Binding a charged surface of bis(5'-nucleosyl)-tetraphosphatase with an antibody Fv

A surface rich in glutamates, interspersed with basic and aromatic side chains, poses a chemical problem: a binder must displace water from charged groups and offer enough in return. The target here, the asymmetrical bis(5'-nucleosyl)-tetraphosphatase of a TACK group archaeon, presents such a site across helices, strands and loops. All structures and binding changes described are computed predictions, not measurements.

Target sequence: MGRIIEKSAGAIVFYMDSVDKREYLLLHYPSGHWDFPKGNIEFGEDPLQTAYREVMEETGLSRDVLILIQGFEKTIKYYFMSHGNIVYKTVIFYLMRSLSKDVKLSWEHKGYRWLSFPEAYNLATFKTAKNLLRDAEQYIRKLIKDGLLKP

Starting antibody Fv: VH: EVQLVQSGAEVKKPGDSLKISCKGSGYSSTDSSIGWVRQKPGKGLEWMGIILPLGPQARYSPSSLGQVSISVDKSISTAYLQWSSLKASDTAMYYCARTDSTGGSSRRLRYYHYWGQGTLVTVSS VL: QSVLTQPPSVSAAPGQKVTISCSGSNSNTISNSLSWYQQLPETAPKLLIYENIKRYSGIPDRFSGSKSGTSATLGITGLQTGDEADYYCGTWRPIEQEWVFGTGTKVTVL

Co-folded model of the target and the binder:
Amino acid sequence: MGRIIEKSAGAIVFYMDSVDKREYLLLHYPSGHWDFPKGNIEFGEDPLQTAYREVMEETGLSRDVLILIQGFEKTIKYYFMSHGNIVYKTVIFYLMRSLSKDVKLSWEHKGYRWLSFPEAYNLATFKTAKNLLRDAEQYIRKLIKDGLLKP
Amino acid sequence: EVQLVQSGAEVKKPGDSLKISCKGSGYSSTDSSIGWVRQKPGKGLEWMGIILPLGPQARYSPSSLGQVSISVDKSISTAYLQWSSLKASDTAMYYCARTDSTGGSSRRLRYYHYWGQGTLVTVSS
Amino acid sequence: QSVLTQPPSVSAAPGQKVTISCSGSNSNTISNSLSWYQQLPETAPKLLIYENIKRYSGIPDRFSGSKSGTSATLGITGLQTGDEADYYCGTWRPIEQEWVFGTGTKVTVL
Repeated sequence: MGRIIEKSAGAIVFYMDSVDKREYLLLHYPSGHWDFPKGNIEFGEDPLQTAYREVMEETGLSRDVLILIQGFEKTIKYYFMSHGNIVYKTVIFYLMRSLSKDVKLSWEHKGYRWLSFPEAYNLATFKTAKNLLRDAEQYIRKLIKDGLLKP
Repeated sequence: EVQLVQSGAEVKKPGDSLKISCKGSGYSSTDSSIGWVRQKPGKGLEWMGIILPLGPQARYSPSSLGQVSISVDKSISTAYLQWSSLKASDTAMYYCARTDSTGGSSRRLRYYHYWGQGTLVTVSS
Repeated sequence: QSVLTQPPSVSAAPGQKVTISCSGSNSNTISNSLSWYQQLPETAPKLLIYENIKRYSGIPDRFSGSKSGTSATLGITGLQTGDEADYYCGTWRPIEQEWVFGTGTKVTVL
């Protein structure tokens, strides 16, 4: 039984046009689950470069409409079996505000939704994604309260 | 192990319909994609399109869009390339090719691991 | 239509080295993942190099890949008569959501 180590990066992407209205982007993957944009770190990339690239490739949201929310970086780890190997997966998630809701979905995905926090929390398939949404919502609320994030 | 076996050579006339096949093991994998590549006589490789067997649809090159149909029958692990009306300019060798990723990878592979032996299609009056 | 440009041909004597370039027409033509394929006469293409530099299973280490910016290079050392073939680079273009192959390079062993 072999071992494989995979490292990925992605982003929790949200849209906000008022202090009391935030919408989170979830993608409907081919396997049927709902999750954030993410993908494997390619040769020569750091995790933030990967997150920007994967958001652009999967959603069409480019660097010029994305604002990195500094101070948010979350890592999830898990493992699974694939082709007779144990795959150890690490995913680093950033938090990004999008100035646009105009998604050009990649051909592989079944769909996408922009959702309020409660709706996104319920729709997200995995517990880790639900926890990330909660952490992101709490962090955004703190930044708004502290006057560090405005509509 | 992956083995892609394509249907046999075809000799056709302009206006004929045609459906060629690419049968392989493991098409039920969620991380596989099947592409079609054309090579006209004496010319280089030209990508025509790709399909994800578990995804919603095929993706075509600009030159293939509206000219051919790519489909898959997951129950028999077979991908297809189909014309409703062949042209003489469709004379070419047609390869299917497959991309796989190690499990858990969230991305389709950006390279083709396995190739079929090719199906020669000749269209002449 | 995007083009990955390769030299039409390169040649060298047995035992020598050849290099084959693959260049995009702009900075967005080549992604971070480029692959190389060998097509021996009258055969299907075969994967040599993936993810810019990684040799596929069973490929000898005299084949190597590199990438810098919008350009990539396939190197073949210890050239053998069995290496006489056409060589293609290929990449996925994520904005256009399409695959593109290079124009192809014929390697001749003198």

Numbering runs sequentially along each chain, without an antibody numbering scheme. At the start, heavy-chain Ile50, Leu52 and Arg59 and light-chain Trp92 gather around target Trp107, while heavy-chain Arg110 forms salt bridges with target Glu42 and Glu57. Each variant is built on and compared with the best design so far, called the reference.

(1) The heavy-chain G104D variant is predicted to bind the target more avidly than the starting design. In CDR-H3, Gly104 only grazes target Glu6 and Lys89. Aspartate forms a salt bridge with target Lys89, hydrogen-bonds to Tyr78 and rests against Phe80, although it sits near the like-charged Glu6. The pose shifts, linking heavy-chain Ser106 to target Lys89 and heavy-chain Arg108 to target Glu57. The new polar pairings plausibly outweigh the repulsion, and G104D is carried forward.

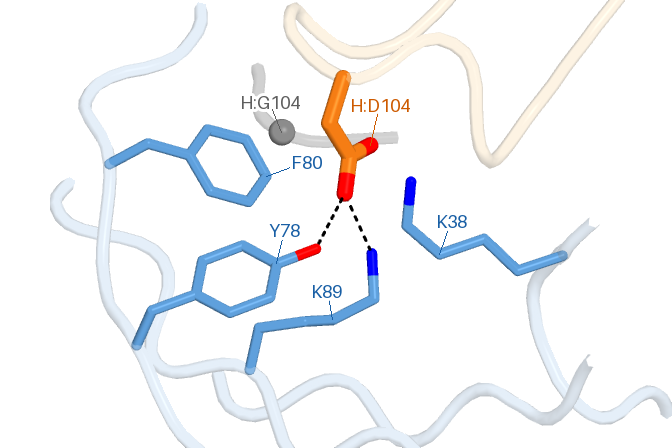
Heavy-chain G104D near target Lys38, Tyr78, Phe80 and Lys89, with the old binder laid onto the new pose, the old side chain gray, the new one orange and target residues blue. Throughout, dashed lines are the polar contacts of just the one model drawn; a bond that most other predictions lack is treated as absent in the text.

(2) In the heavy-chain G103A variant, the modelled interaction with the target is preserved. This CDR-H3 glycine brushes target Phe80 and Ser82, and alanine settles against Phe80. Hydrogen bonds also appear from heavy-chain Asp100 to target His83 and from the heavy-chain Asp104 backbone to target Lys38. These additions bring no clear benefit, so glycine stays.

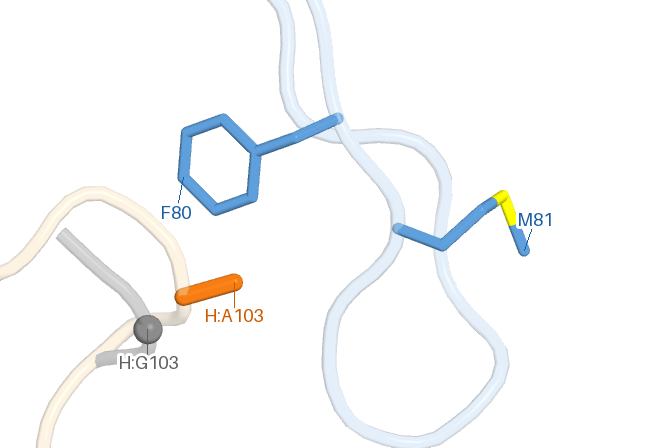
Heavy-chain G103A beside target Phe80 and Met81.

(3) The predicted affinity of the heavy-chain R108L variant, set against the reference, comes out behind. Arg108 in CDR-H3 forms salt bridges with target Glu54, Glu57, Glu58 and Glu108. Leucine lies against target Trp107 instead, and heavy-chain Ser106 loses its hydrogen bond to target Lys89. Although heavy-chain Arg107 picks up target Glu54, a purely nonpolar side chain seems a poor match for this acidic patch. Arg108 is retained.

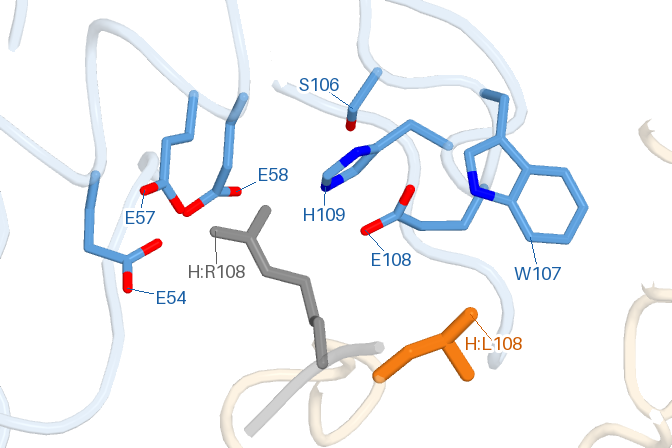
Heavy-chain R108L with target Glu54, Glu57, Glu58, Trp107 and Glu108.

(4) The heavy-chain R108H variant is expected to bind about as well as the reference. Histidine gives up the arginine's salt bridges and finds no lasting target contact. The bond from heavy-chain Ser106 to target Lys89 again disappears, while heavy-chain Pro56 meets target His109. The contacts do not explain this tolerance, which cautions against calling the salt bridges indispensable. The reference is unchanged.

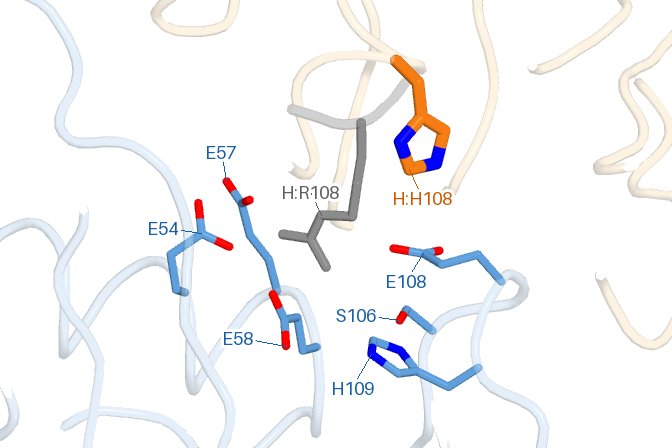
Heavy-chain R108H with target Glu54, Glu57, Glu58, Glu108 and His109.

(5) In the heavy-chain L109V variant, the computed interaction holds steady. Leucine and valine alike only skim target Trp107 from CDR-H3, so shortening the side chain probably sacrifices little. Heavy-chain Thr102 and Ser105 gain hydrogen bonds to the target, while heavy-chain Ser106 and Arg110 let go of target Lys89 and Glu57, respectively. Leu109 stays.

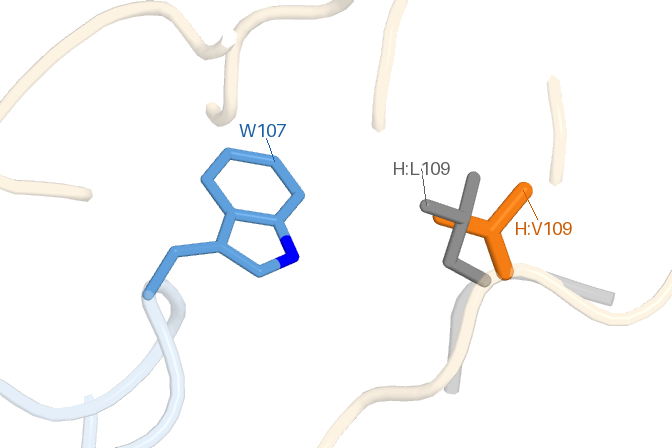
Heavy-chain L109V beside target Trp107.

(6) The predicted affinity of the heavy-chain R108G variant falls behind that of the reference. Glycine replaces the arginine's salt bridges with a faint touch on target Glu108. The pose shifts, and despite new contacts with target Glu6 and Tyr29, heavy-chain Arg110 loses target Glu57 and heavy-chain Ser106 loses target Lys89. Taken with leucine and histidine, this suggests that position 108 suits a sizeable polar side chain able to carry positive charge. The mutation is dropped.

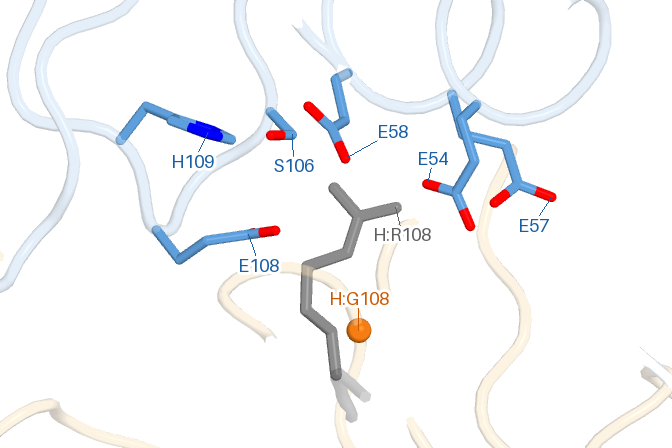
Heavy-chain R108G with target Glu54, Glu57, Glu58 and Glu108.

(7) The heavy-chain T102F variant is predicted to bind about as well as the reference. Thr102 in CDR-H3 leans on target Phe80, whereas phenylalanine merely grazes target Glu6. The ring finds no aromatic partner, and the threonine's packing appears to be dispensable. The reference stands.

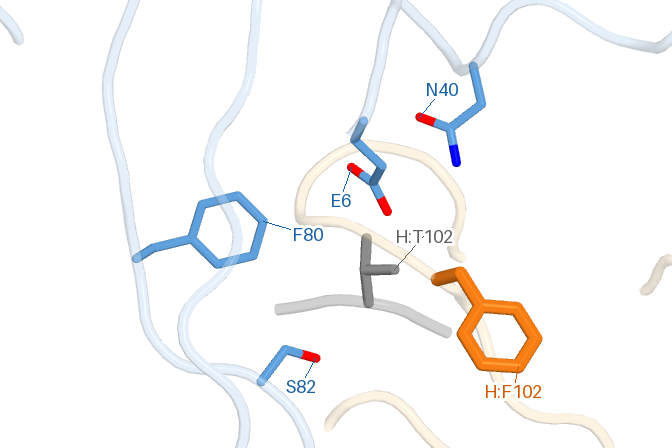
Heavy-chain T102F among target Glu6, Asn40, Phe80 and Ser82.

(8) In the heavy-chain Q57R variant, the modelled interaction is strengthened. Gln57 in CDR-H2 scarcely reaches target Trp107 and Lys110. The longer arginine lies against Trp107 and hydrogen-bonds to its backbone. Heavy-chain Asp31 also bonds to target Ser82, and heavy-chain Leu54 meets target Ser31. Arginine's reach and hydrogen-bond donors are a likely source of the gain, since it forms no salt bridge here. Q57R joins G104D in the reference.

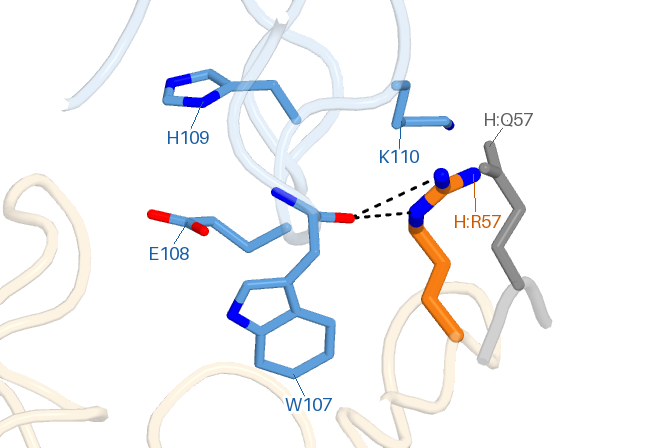
Heavy-chain Q57R beside target Trp107, Glu108, His109 and Lys110.

(9) The computed affinity of the heavy-chain R107K variant comes out even with the reference. Arg107 in CDR-H3 rests on target Asn40, and lysine keeps the positive charge while touching that residue more lightly. In this pose the guanidinium group seems to offer no special advantage. The mutation is not kept.

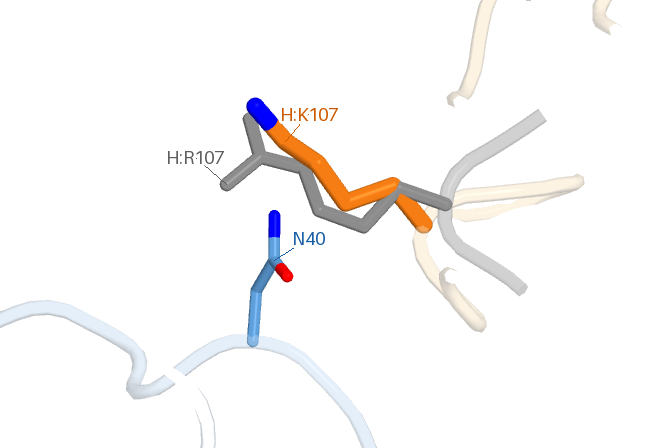
Heavy-chain R107K beside target Asn40.

(10) The heavy-chain L109W variant is expected to bind about as avidly as the reference. Leu109 now just brushes target Glu108, while tryptophan presses against both Trp107 and Glu108. Light-chain Ile95, however, parts from target Met56. As with valine, changing the size of this side chain makes little difference, and leucine remains.

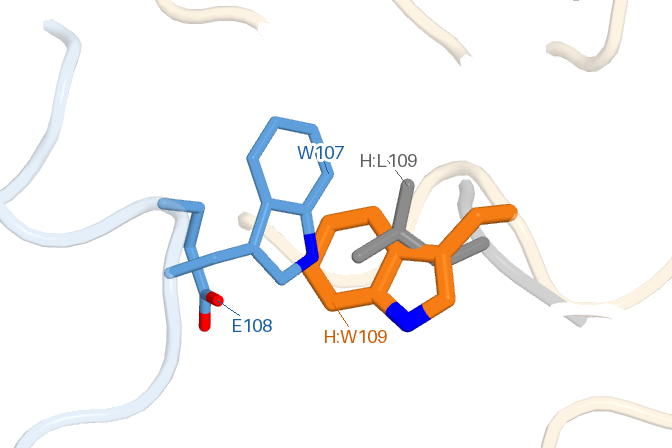
Heavy-chain L109W beside target Trp107 and Glu108.

(11) In the heavy-chain S28N+S33A+H113Q variant, the predicted interaction is preserved. Positions 28 and 33 lie in CDR-H1 and position 113 in CDR-H3, and none engages the target consistently before or after mutation. Heavy-chain Arg110 loses a salt bridge with target Glu54 at no evident net cost. This combination is not adopted.

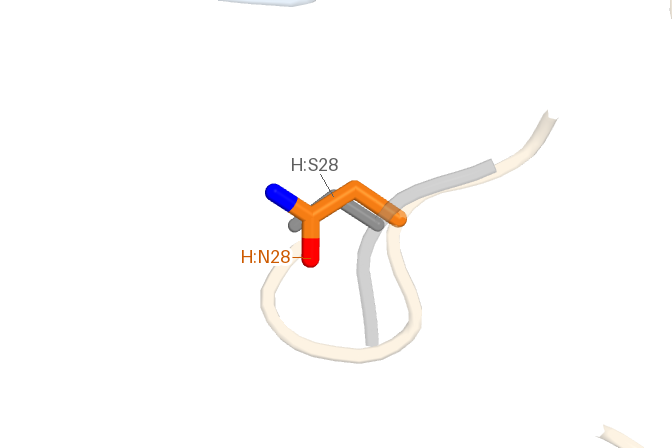
Heavy-chain S28N, with no target residue close enough to draw.

(12) The modelled affinity of the variant with heavy-chain D100Q+S106A and light-chain I95T is level with the reference. In CDR-H3, Gln100 lies against target His83 as aspartate does, and Ala106 keeps the serine's light touch on target Glu58 while also brushing Lys38. In CDR-L3, the smaller, more polar Thr95 gives up the isoleucine's contact with target Met56. Heavy-chain Asp31 also loses its bond to target Ser82. The set is tolerated but not carried forward.

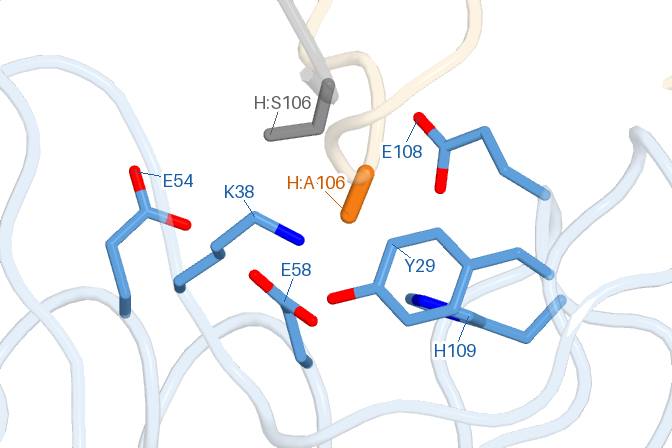
Heavy-chain S106A with target Tyr29, Lys38, Glu54, Glu58, Glu108 and His109.

(13) The heavy-chain S33A+P53F+H113Q variant is predicted to bind more avidly than the reference. None of these positions holds a stable target contact in either design. Elsewhere, heavy-chain Ser105 settles on target Tyr29 and heavy-chain Arg108 gains a salt bridge with target Glu58, while heavy-chain Asp31 leaves target Ser82 and His83 and heavy-chain Arg110 leaves target Glu42. The effect is presumably indirect, through loop shape. Variant 11 shares S33A+H113Q, which hints at a role for P53F in CDR-H2, but no variant isolates it. All three mutations enter the reference.

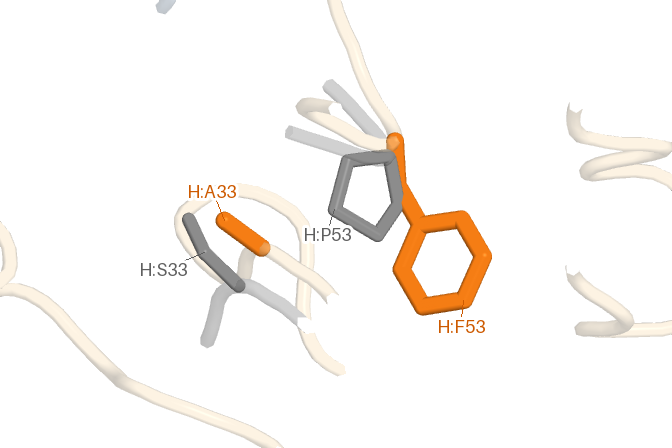
Heavy-chain S33A+P53F, with no target residue close enough to draw.

(14) In the variant with heavy-chain L109F and light-chain S33Y+N52D, the computed interaction is weakened. Phe109 extends the leucine's contact with target Trp107 to Glu108. Light-chain Tyr33 in CDR-L1 grazes target Glu42, as serine does, and also Ile41, while light-chain Asp52 in CDR-L2 loses the asparagine's faint contact with target Phe43. The pose shifts: heavy-chain Arg110 regains target Glu42, but heavy-chain Arg108 loses its salt bridge with target Glu54 and its packing against Glu58. That disturbance, or added negative charge near an acidic surface, may be responsible, though no single mutation can be blamed. The set is discarded.

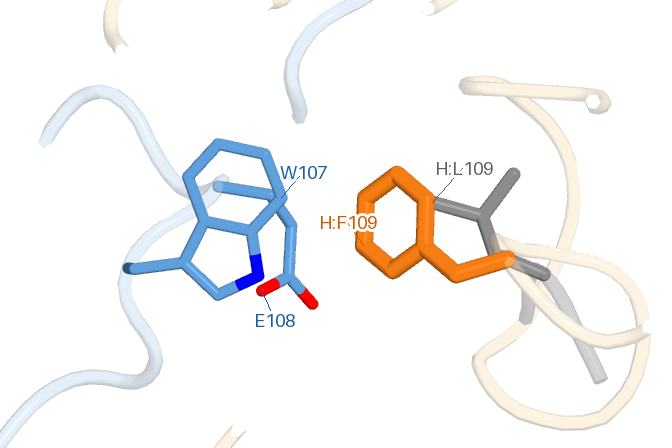
Heavy-chain L109F beside target Trp107 and Glu108.

(15) The predicted affinity of the light-chain S33I variant, set against the reference, comes out even. Isoleucine turns the serine's glancing contact with target Glu42 into firmer packing, and light-chain Asn32 hydrogen-bonds to the same glutamate. Heavy-chain Arg108 loses its salt bridge with target Glu54, so gains and losses may cancel. Serine stays.

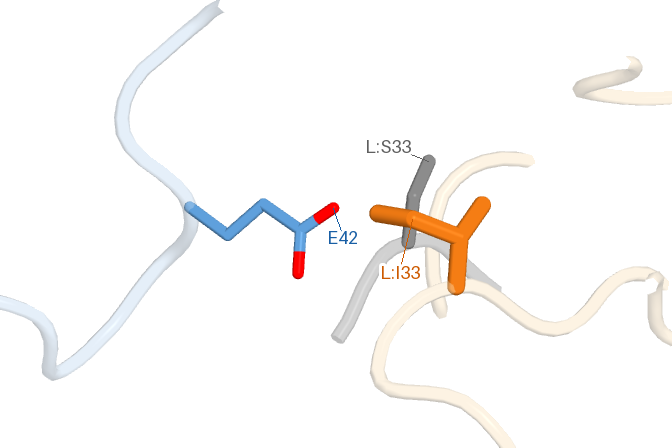
Light-chain S33I beside target Glu42.

(16) The heavy-chain T99G variant is expected to bind more avidly than the reference. Neither residue at this position, at the base of CDR-H3, makes sustained contact with the target, yet the pose shifts. The heavy-chain Gly103 backbone bonds to target Ser31, heavy-chain Arg108 lies against target Glu108, and heavy-chain Arg110 recovers target Glu42. Heavy-chain Asp104 escapes the like charge of target Glu6, while heavy-chain Thr102 and light-chain Asn32 give up some packing. Glycine's backbone freedom may let the loop seat more comfortably. T99G is kept.

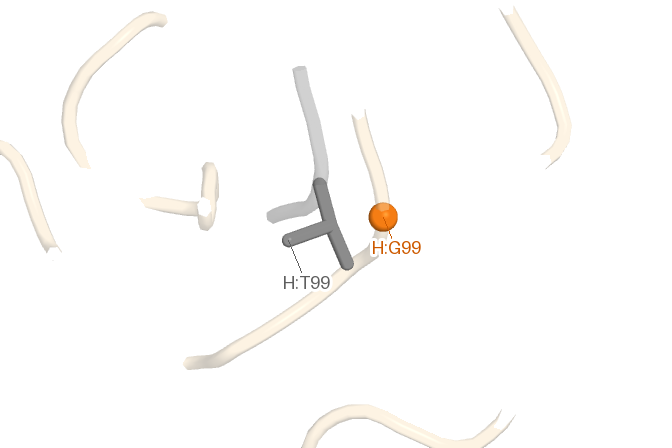
Heavy-chain T99G, with no target residue close enough to draw.

The best design overall carries heavy-chain S33A+P53F+Q57R+T99G+G104D+H113Q and an unchanged light chain. It is predicted to bind far better than the start, and its interface is modelled with confidence.

Final sequence: VH: EVQLVQSGAEVKKPGDSLKISCKGSGYSSTDSAIGWVRQKPGKGLEWMGIILFLGPRARYSPSSLGQVSISVDKSISTAYLQWSSLKASDTAMYYCARGDSTGDSSRRLRYYQYWGQGTLVTVSS VL: QSVLTQPPSVSAAPGQKVTISCSGSNSNTISNSLSWYQQLPETAPKLLIYENIKRYSGIPDRFSGSKSGTSATLGITGLQTGDEADYYCGTWRPIEQEWVFGTGTKVTVL

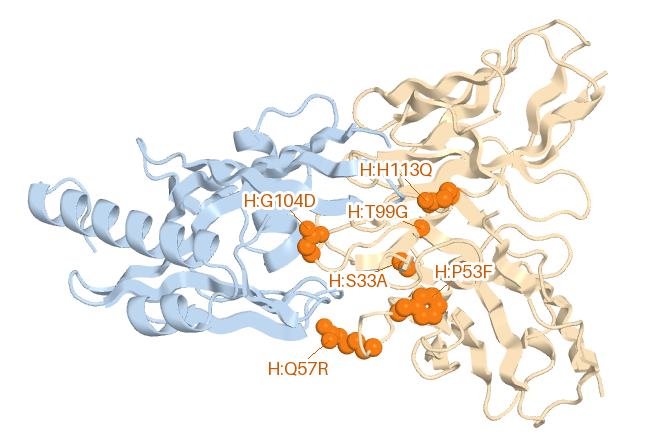
The whole final complex, with the target pale blue, the binder pale orange and side chains that differ from the start as orange spheres.

The predictions favor a binder that surrounds target Trp107 and complements the neighboring glutamates. Heavy-chain Ile50, Leu52 and Arg59 and light-chain Trp92 supply broad packing surfaces for the tryptophan, while long hydrogen-bonding side chains, heavy-chain Arg57 and light-chain Gln97, hold the backbone of its loop. Heavy-chain Arg108 and Arg110 bring positive charge to target Glu42, Glu54, Glu57 and Glu58, despite the nearby target Arg53.

They also favor changes that seem to reposition the loops: glycine at heavy-chain 99, and heavy-chain S33A+P53F+H113Q as a set. Aspartate at heavy-chain 104 helps when introduced, although its salt bridge with target Lys89 is absent from the final interface. Extra bulk alone at heavy-chain 102, 103 or 109, or at light-chain 33, brings no predicted gain. The changes to avoid are leucine or glycine at heavy-chain 108, where histidine is tolerated, and heavy-chain L109F combined with light-chain S33Y+N52D.